Target, the ribosomal silencing factor RsfS from Gammaproteobacteria: MQIDALKTLVIEALEDVKANDITMLDVSRLTSVTDWMVVASGTSSRHISALANSVITAAKENGVPPLGVEGENGADWVLVDLGDLVVHLMLPQTRELYDLERLWADLPTDSTDVGAGECAEDGAEEVGEEVKA

Starting binder, an antibody Fv: VH: QVQLVQSGAEVKKPGASVKVSCKASGYTFTYSFFHWVRQAPGQGLEWMGRIFILLGNIKYAPRLQDRVTMTRDTSTSTVYMELSSLRSEDTAVYYCARGPLPQPRLEYWGQGTTVTVSS VL: DVVMTQSPLSLPVTLGQPASISCKSSQSVLLSGGMNALNWFQQRPGQSPRRLIYEASKRDSGVPDRFSGSGSGTDFTLKISRVEAEDVGVYYCMQILHIPETFGQGTRLEIK

Modelled complex:
Amino acid sequence: MQIDALKTLVIEALEDVKANDITMLDVSRLTSVTDWMVVASGTSSRHISALANSVITAAKENGVPPLGVEGENGADWVLVDLGDLVVHLMLPQTRELYDLERLWADLPTDSTDVGAGECAEDGAEEVGEEVKA
Amino acid sequence: QVQLVQSGAEVKKPGASVKVSCKASGYTFTYSFFHWVRQAPGQGLEWMGRIFILLGNIKYAPRLQDRVTMTRDTSTSTVYMELSSLRSEDTAVYYCARGPLPQPRLEYWGQGTTVTVSS
Amino acid sequence: DVVMTQSPLSLPVTLGQPASISCKSSQSVLLSGGMNALNWFQQRPGQSPRRLIYEASKRDSGVPDRFSGSGSGTDFTLKISRVEAEDVGVYYCMQILHIPETFGQGTRLEIK
Repeated sequence: MQIDALKTLVIEALEDVKANDITMLDVSRLTSVTDWMVVASGTSSRHISALANSVITAAKENGVPPLGVEGENGADWVLVDLGDLVVHLMLPQTRELYDLERLWADLPTDSTDVGAGECAEDGAEEVGEEVKA
Repeated sequence: QVQLVQSGAEVKKPGASVKVSCKASGYTFTYSFFHWVRQAPGQGLEWMGRIFILLGNIKYAPRLQDRVTMTRDTSTSTVYMELSSLRSEDTAVYYCARGPLPQPRLEYWGQGTTVTVSS
Repeated sequence: DVVMTQSPLSLPVTLGQPASISCKSSQSVLLSGGMNALNWFQQRPGQSPRRLIYEASKRDSGVPDRFSGSGSGTDFTLKISRVEAEDVGVYYCMQILHIPETFGQGTRLEIK
């Protein structure tokens, strides 16, 4: 599956279950393990489980079975590895703890968005950035 | 089963460097924070720093930041800690530990690596 | 640095009796939403540390239910409802909110 389609699939699966604060980060210049990291919050461990199940189900139905899932029922952090994209689902307080120095804030946005205001046709800046919730 | 296996004991002279390795098994290496903690003989535990393996983000204990370097190698599932300009007070057991994926299942510690600094 | 102060530092107990260990931090370790960034570890003689409790009160998998943690903010307690011979060792609290992350001095539990 193309990465843009995978990003859309994941965002839609998260929105279907009302994920909070969806952030999509291009990590391809920081690691060779994956290209994109998606971070989203649920309001409870049960909500996080539902978000994870939505992503896993949508991915499997579209031929992208997860390479791994970390976290179980009652977890306040669940990770779904889809290969080129990794999804992190966290309670807000867990996200606060591990975002202590704003680990995510220094990651690059979609660098293909050169001249972000110049996409005259459509503001198609991007695809990597327009998925924020 | 996840295990953390550390490199063997080392004897060093003051002013030298030591590099301790910690090899992890399995999938959880990439998505984990790893910590380094040391324990001088008969003393308590001292946190040295942590690394998030996926992104390579590091926090060092400020007291050690000028002498400690943490690295990872995802192809071998190994994390490293190097301490330079060794002093006799750096004599300790050095532990790697898997932190903070807040999973209720397990937190693992390596077996420890004894580093002795003596003239 | 956030100072973690344990009391007592030495705790002789009779088998089968309760034990209680206090940990106080010089700064709050409470996050929004009520999570306390506070762990408890056990180190048996000659072994690596083992995490017992995370988030002040949650037991790790495989930890006996005779261990419990409580407290919030700056004041925390680890309790063992009935001490067993295998509980001999040193117990450490650890805060993970502030850099550097810091441990208490340790409490040595012994059977008298």

The site on RsfS combines a largely hydrophobic helical patch (L97, Y98, L100, L103), strand residues (M37, W77, L79, D81, V86, H88) and loops carrying V27, T31 and V33. Acidic E70, E72, D76 and E96 and basic R102 add charge. Target residues have no prefix, while H: and L: mark the binder's heavy and light chains, each numbered sequentially.

All structures and binding changes here are computed, not measured in the lab. Each step modifies the working design, the best so far, and is compared with it.

## Step 1: L:G33H

Is L:G33H favourable for binding? It is predicted to be neutral and is not kept. The CDR-L1 glycine only grazes Q93, whereas histidine rests against P92 and Q93. That extra contact apparently adds little.

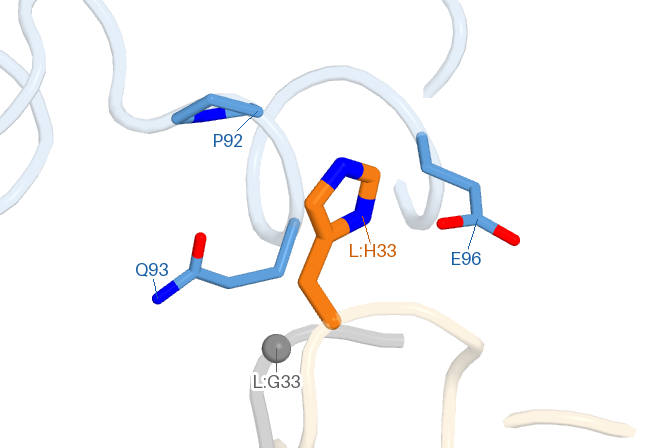
L:G33H near P92, Q93 and E96, with the old residue gray, the new one orange and target residues blue. Only one of the repeated predictions is pictured each time, with dashes for its possible hydrogen bonds; the discussion ignores those that don't recur across predictions.

## Step 2: H:L54I

Is H:L54I worth synthesizing for tighter binding? Probably not; predicted binding is unchanged, so leucine stays. In CDR-H2, isoleucine preserves the backbone hydrogen bond to T31 and the V33 contact. It adds packing on T31, while L:S32 loses its backbone bond to E96. The two isomers seem interchangeable here.

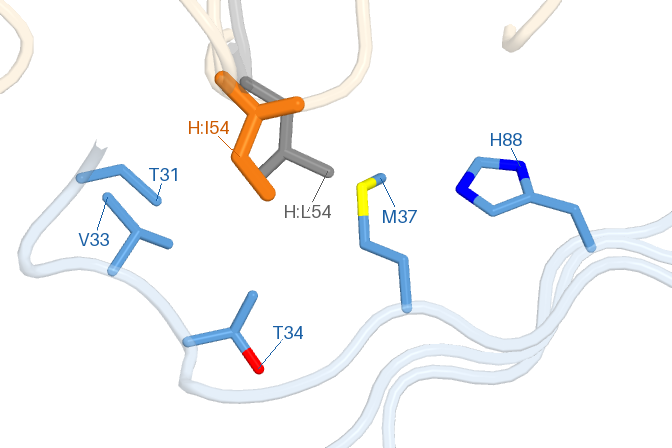
H:L54I near T31, V33 and H88.

## Step 3: H:P102I/L:L31Y

Does the binder attach better after H:P102I/L:L31Y? No, it is predicted to attach less well, and both are dropped. The CDR-H3 proline lies against D76 and W77, and the CDR-L1 leucine against E96 and L97. The variant cannot be placed reliably, so its contacts offer no explanation and neither substitution can be singled out.

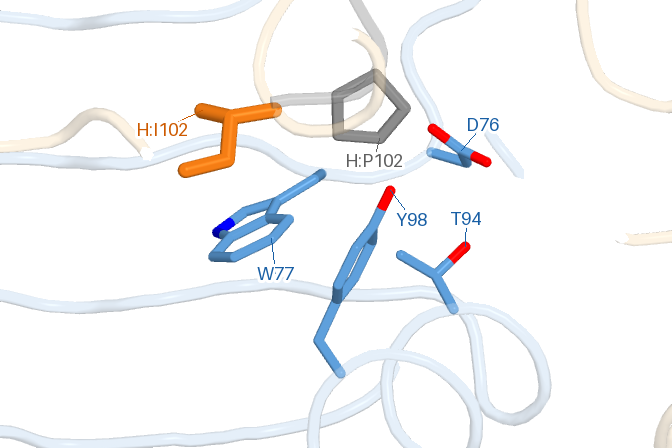
H:P102I near D76 and W77, with the variant laid onto the earlier pose.

## Step 4: H:L101F

Which way does H:L101F move binding? Neither way in the prediction, so leucine stays. This CDR-H3 position exchanges packing on W77 for packing on E70, suggesting that the ring relocates the contact without improving it.

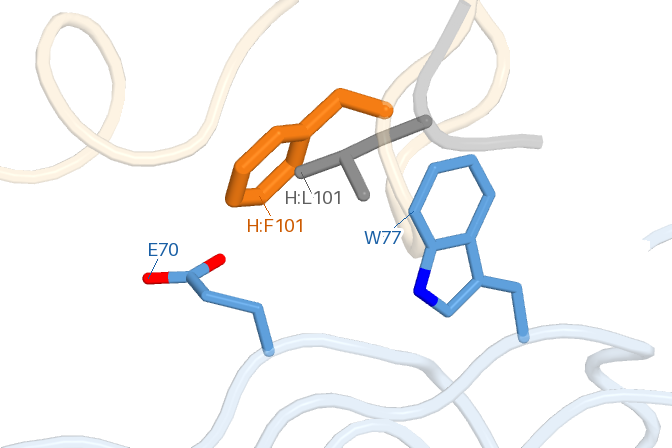
H:L101F beside E70 and W77.

## Step 5: H:L54Y

Is H:L54Y a favourable change? Yes, it is predicted to be favourable, and it enters the working design. Tyrosine gives up the backbone hydrogen bond to T31 but keeps V33 and reaches V86. Meanwhile H:T28 leaves E70 and H:Y31 leaves V86. Since isoleucine changes little, the gain plausibly comes from a longer, aromatic side chain spanning loop and strand.

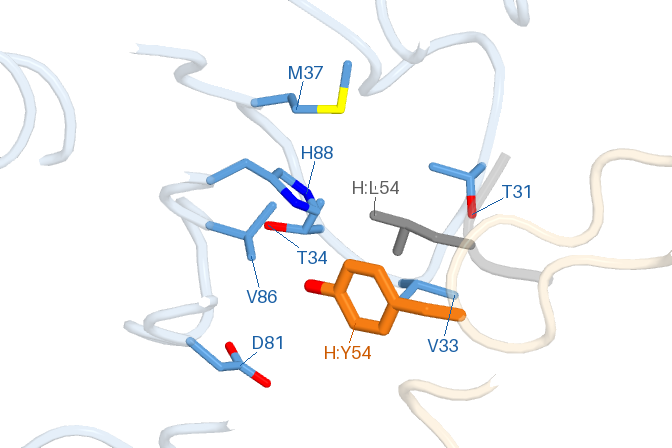
H:L54Y among T31, V33, V86 and H88.

## Step 6: H:P100Y

Does H:P100Y merit synthesis as a tighter binder? Probably not; modelled binding holds level, and proline remains. This CDR-H3 proline now only brushes Y98, and tyrosine finds no lasting partner, so its larger surface seems to go unused.

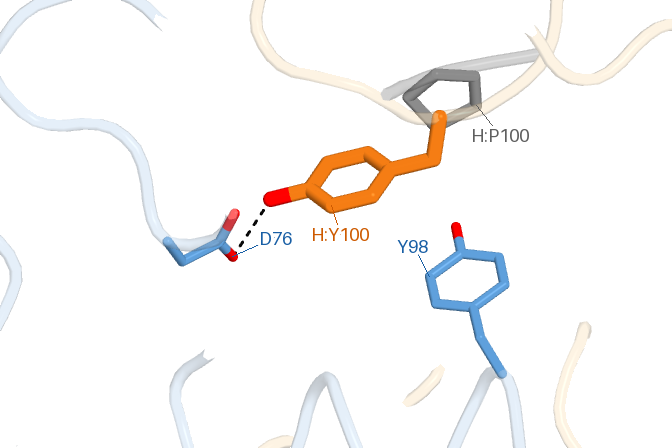
H:P100Y near D76 and Y98.

## Step 7: H:Y31T

Does H:Y31T make the binder attach better? No, predicted attachment weakens, so tyrosine stays. From CDR-H1, tyrosine packs against E70 and L79 and hydrogen-bonds to D81. Threonine keeps the packing in a shifted pose but loses the bond, probably because its hydroxyl cannot reach the carboxylate.

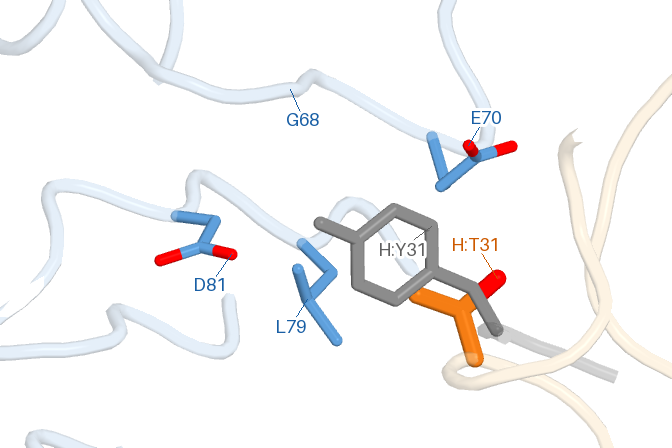
H:Y31T with E70, L79 and D81.

## Step 8: H:Y31N

In which direction does H:Y31N take binding? Downward: predicted binding deteriorates, and tyrosine again stays. Asparagine retains L79 but loses E70 and the D81 bond. Elsewhere, H:T28 and H:P102 gain E70, H:F33 trades W77 for L100, and L:I96 leaves L97. A short polar residue again appears unable to match tyrosine's reach.

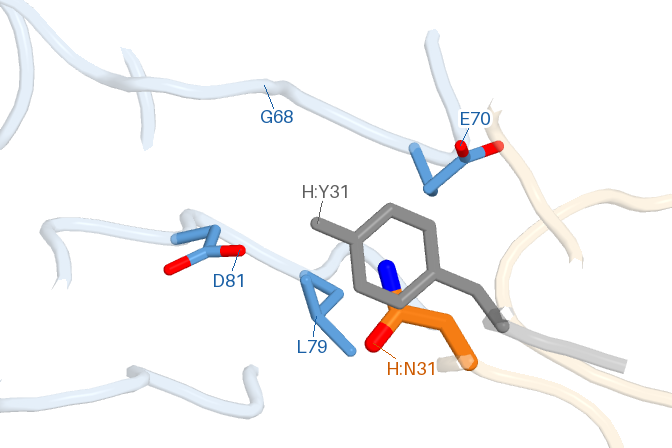
H:Y31N with E70, L79 and D81.

## Step 9: H:L101V

Does H:L101V favour binding? It is computed to be neither helpful nor harmful and is set aside. The pose shifts, with valine meeting W77 and Y98 where leucine meets E70. Leucine, phenylalanine and valine fare alike, suggesting tolerance of different hydrophobic shapes.

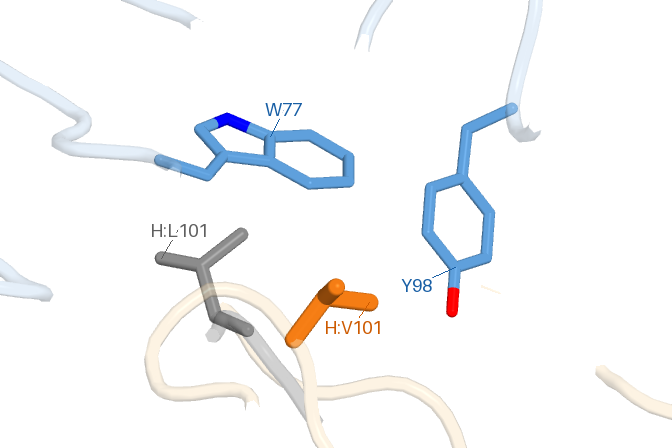
H:L101V near W77 and Y98, with the old binder laid onto the new pose.

## Step 10: H:Y27H/H:F52L

Is H:Y27H/H:F52L worth making for tighter binding? Yes, likely so: predicted binding improves, and both join the working design. In CDR-H1, histidine gives up tyrosine's contact with E70. In CDR-H2, leucine gives up phenylalanine's contact with H88 and only skims L100. The pose shifts, and H:F33 leaves W77.

These losses do not explain the gain. Smaller side chains may let the binder settle differently, but neither substitution can be credited alone.

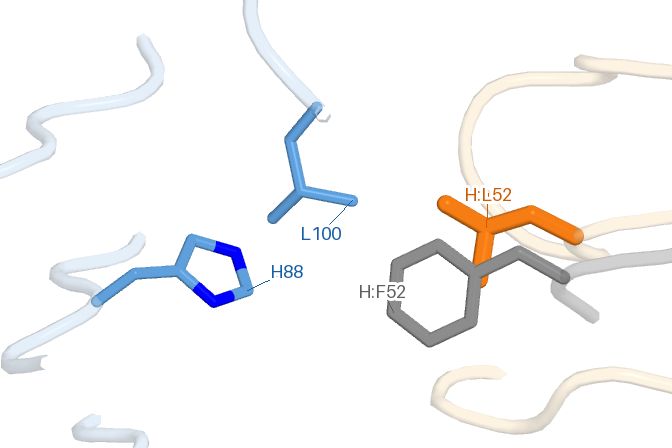
H:F52L near H88 and L100.

## Step 11: H:K59N

Is attachment better after H:K59N? No, it is expected to be about as before, so lysine remains. The CDR-H2 lysine sits near the likewise positive R102. Asparagine removes that pairing but makes no stable contact in the shifted pose, so relieving this repulsion seems insufficient by itself.

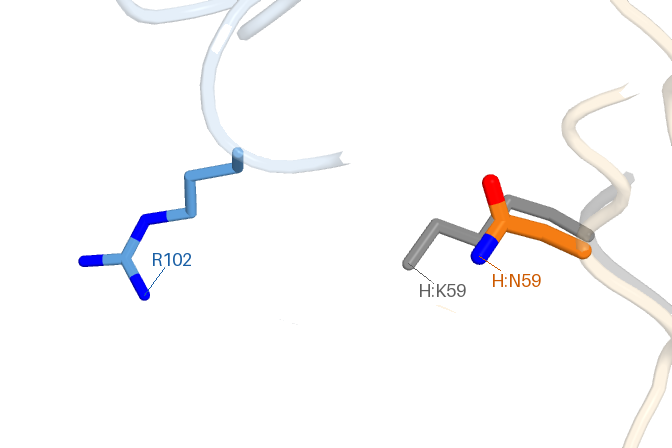
H:K59N beside R102.

## Step 12: H:L52P/L:L31H

Which way does binding go with H:L52P/L:L31H? Sharply downward in the prediction, and both are discarded. Proline loses the faint L100 contact, and H:L55 leaves V27. Histidine packs against Q93 and E96 and hydrogen-bonds to E96, but abandons L97. Proline may distort CDR-H2, or polar contacts may poorly replace leucine against leucine; this pair cannot distinguish the two.

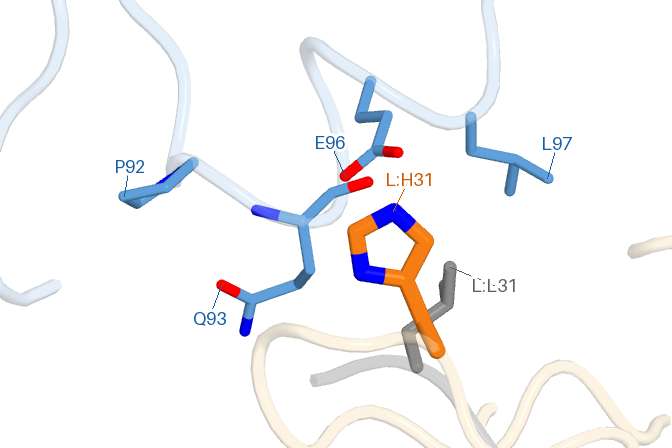
L:L31H near Q93, E96 and L97.

## Step 13: H:N57D/H:K59Q

Is H:N57D/H:K59Q favourable for binding? Yes, the prediction is favourable, and both CDR-H2 substitutions are carried forward. Aspartate keeps asparagine's contact with L103 and adds a salt bridge to R102, while neutral glutamine packs against R102 in place of a like charge. H:R105 also gains a bridge to D76, although positive H:R50 now lies near R102. Better charge matching probably helps, though the individual contributions are unresolved.

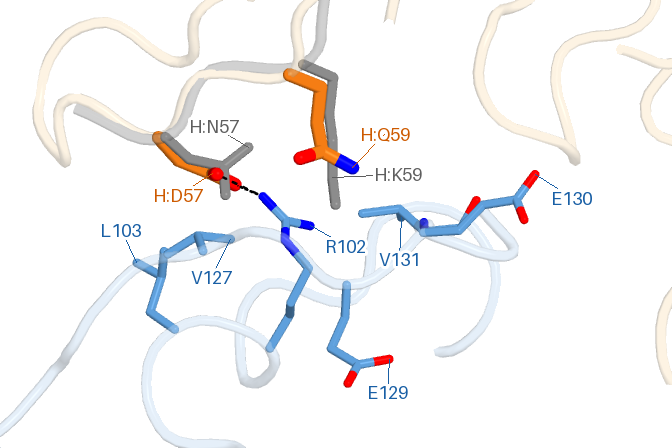
H:N57D/H:K59Q with R102 and L103.

## Step 14: H:G99I/L:G33H

Would H:G99I/L:G33H be worth synthesizing to tighten binding? Probably not; computed binding looks unchanged, and neither is kept. In CDR-H3, neither glycine nor isoleucine steadily engages the target. Histidine again meets P92 and Q93, while H:Q59 leaves R102 and H:R105 loses its D76 bridge. These changes may cancel or simply matter little.

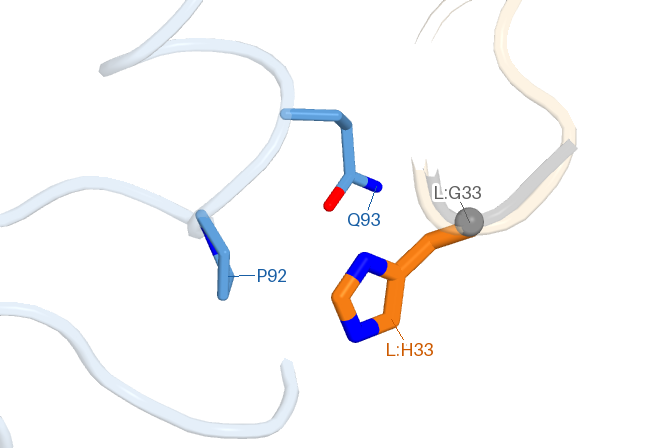
L:G33H beside P92 and Q93.

## Step 15: H:Q59N/H:R105K

Does the binder hold on better with H:Q59N/H:R105K? No, it is predicted to hold less well, and both are dropped. The shorter asparagine scarcely reaches R102, lysine in CDR-H3 lacks arginine's bridge to D76, and H:L55 leaves M37. Both substitutions preserve charge, so reach or geometry may matter, though either could be responsible.

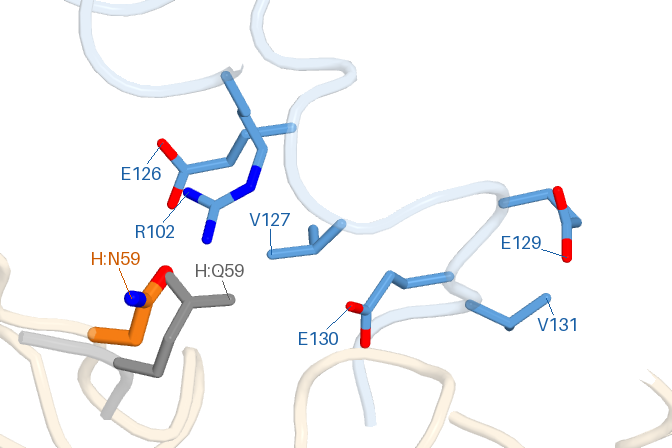
H:Q59N with R102, E129 and E130.

## Step 16: L:G33H

In which direction does L:G33H alone move binding now? No change is predicted, so glycine stays. Histidine picks up P92 and Q93 where glycine has no steady partner, and the H:R105 bridge to D76 disappears. As in steps 1 and 14, touching this patch brings no apparent net benefit.

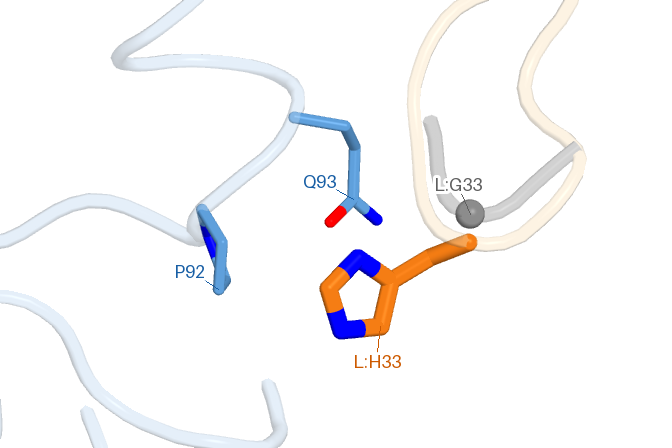
L:G33H with P92 and Q93.

## Step 17: H:Y31F/H:L55F

Is H:Y31F/H:L55F a favourable change? No, it is predicted to be strongly unfavourable and is rejected. Lacking a hydroxyl, H:F31 loses the D81 bond and packing on V33, D81 and V86, touching only E70 and L79. In CDR-H2, H:F55 keeps V27, M37 and L103 and adds T31. H:Y54, by now packed against and hydrogen-bonded to H88, exchanges it for V86, and H:Q59 leaves R102.

Losing the D81 bond fits steps 7 and 8, but added bulk at H:55 may also contribute.

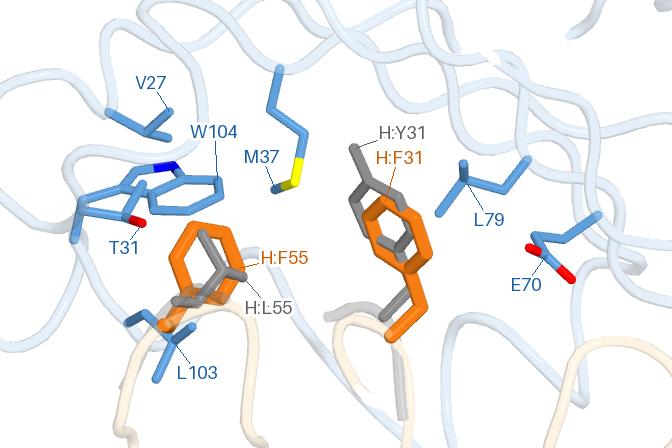
H:Y31F/H:L55F among V27, M37, E70, L79 and L103.

## The resulting design

The best design carries H:Y27H/H:F52L/H:L54Y/H:N57D/H:K59Q. It is predicted to bind far better than the start, with moderate confidence in its modelled interface.

Final sequence: VH: QVQLVQSGAEVKKPGASVKVSCKASGHTFTYSFFHWVRQAPGQGLEWMGRILIYLGDIQYAPRLQDRVTMTRDTSTSTVYMELSSLRSEDTAVYYCARGPLPQPRLEYWGQGTTVTVSS VL: DVVMTQSPLSLPVTLGQPASISCKSSQSVLLSGGMNALNWFQQRPGQSPRRLIYEASKRDSGVPDRFSGSGSGTDFTLKISRVEAEDVGVYYCMQILHIPETFGQGTRLEIK

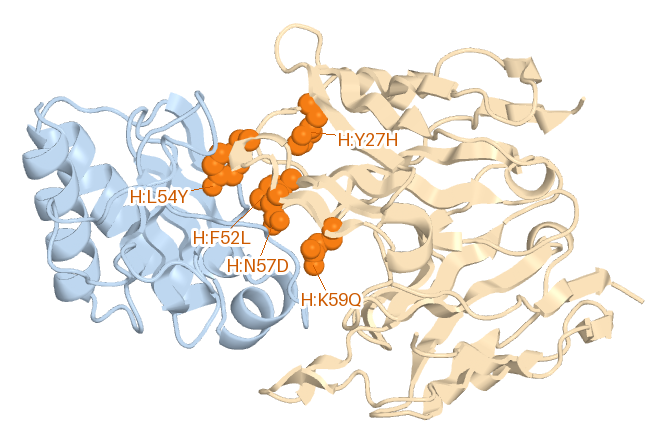
The whole final complex, with the target pale blue, the binder pale orange and the substituted side chains as orange spheres.

The predictions favour tyrosine at H:31, reaching D81 while covering L79, and tyrosine at H:54, spanning V33 and H88. Leucines at H:55 and L:31 cover the hydrophobic patches around M37 and L97. Near R102, they favour acidic H:D57 together with neutral H:Q59, while H:R105 faces D76. The smaller H:H27 and H:L52 are supported only as a pair.

They argue against short polar residues at H:31 and against the paired substitutions of steps 3, 12, 15 and 17. Extra bulk at H:99, H:100, H:101 or L:33 earns no predicted gain. This site appears to favour hydrophobic cover combined with polar groups that reach a matching partner.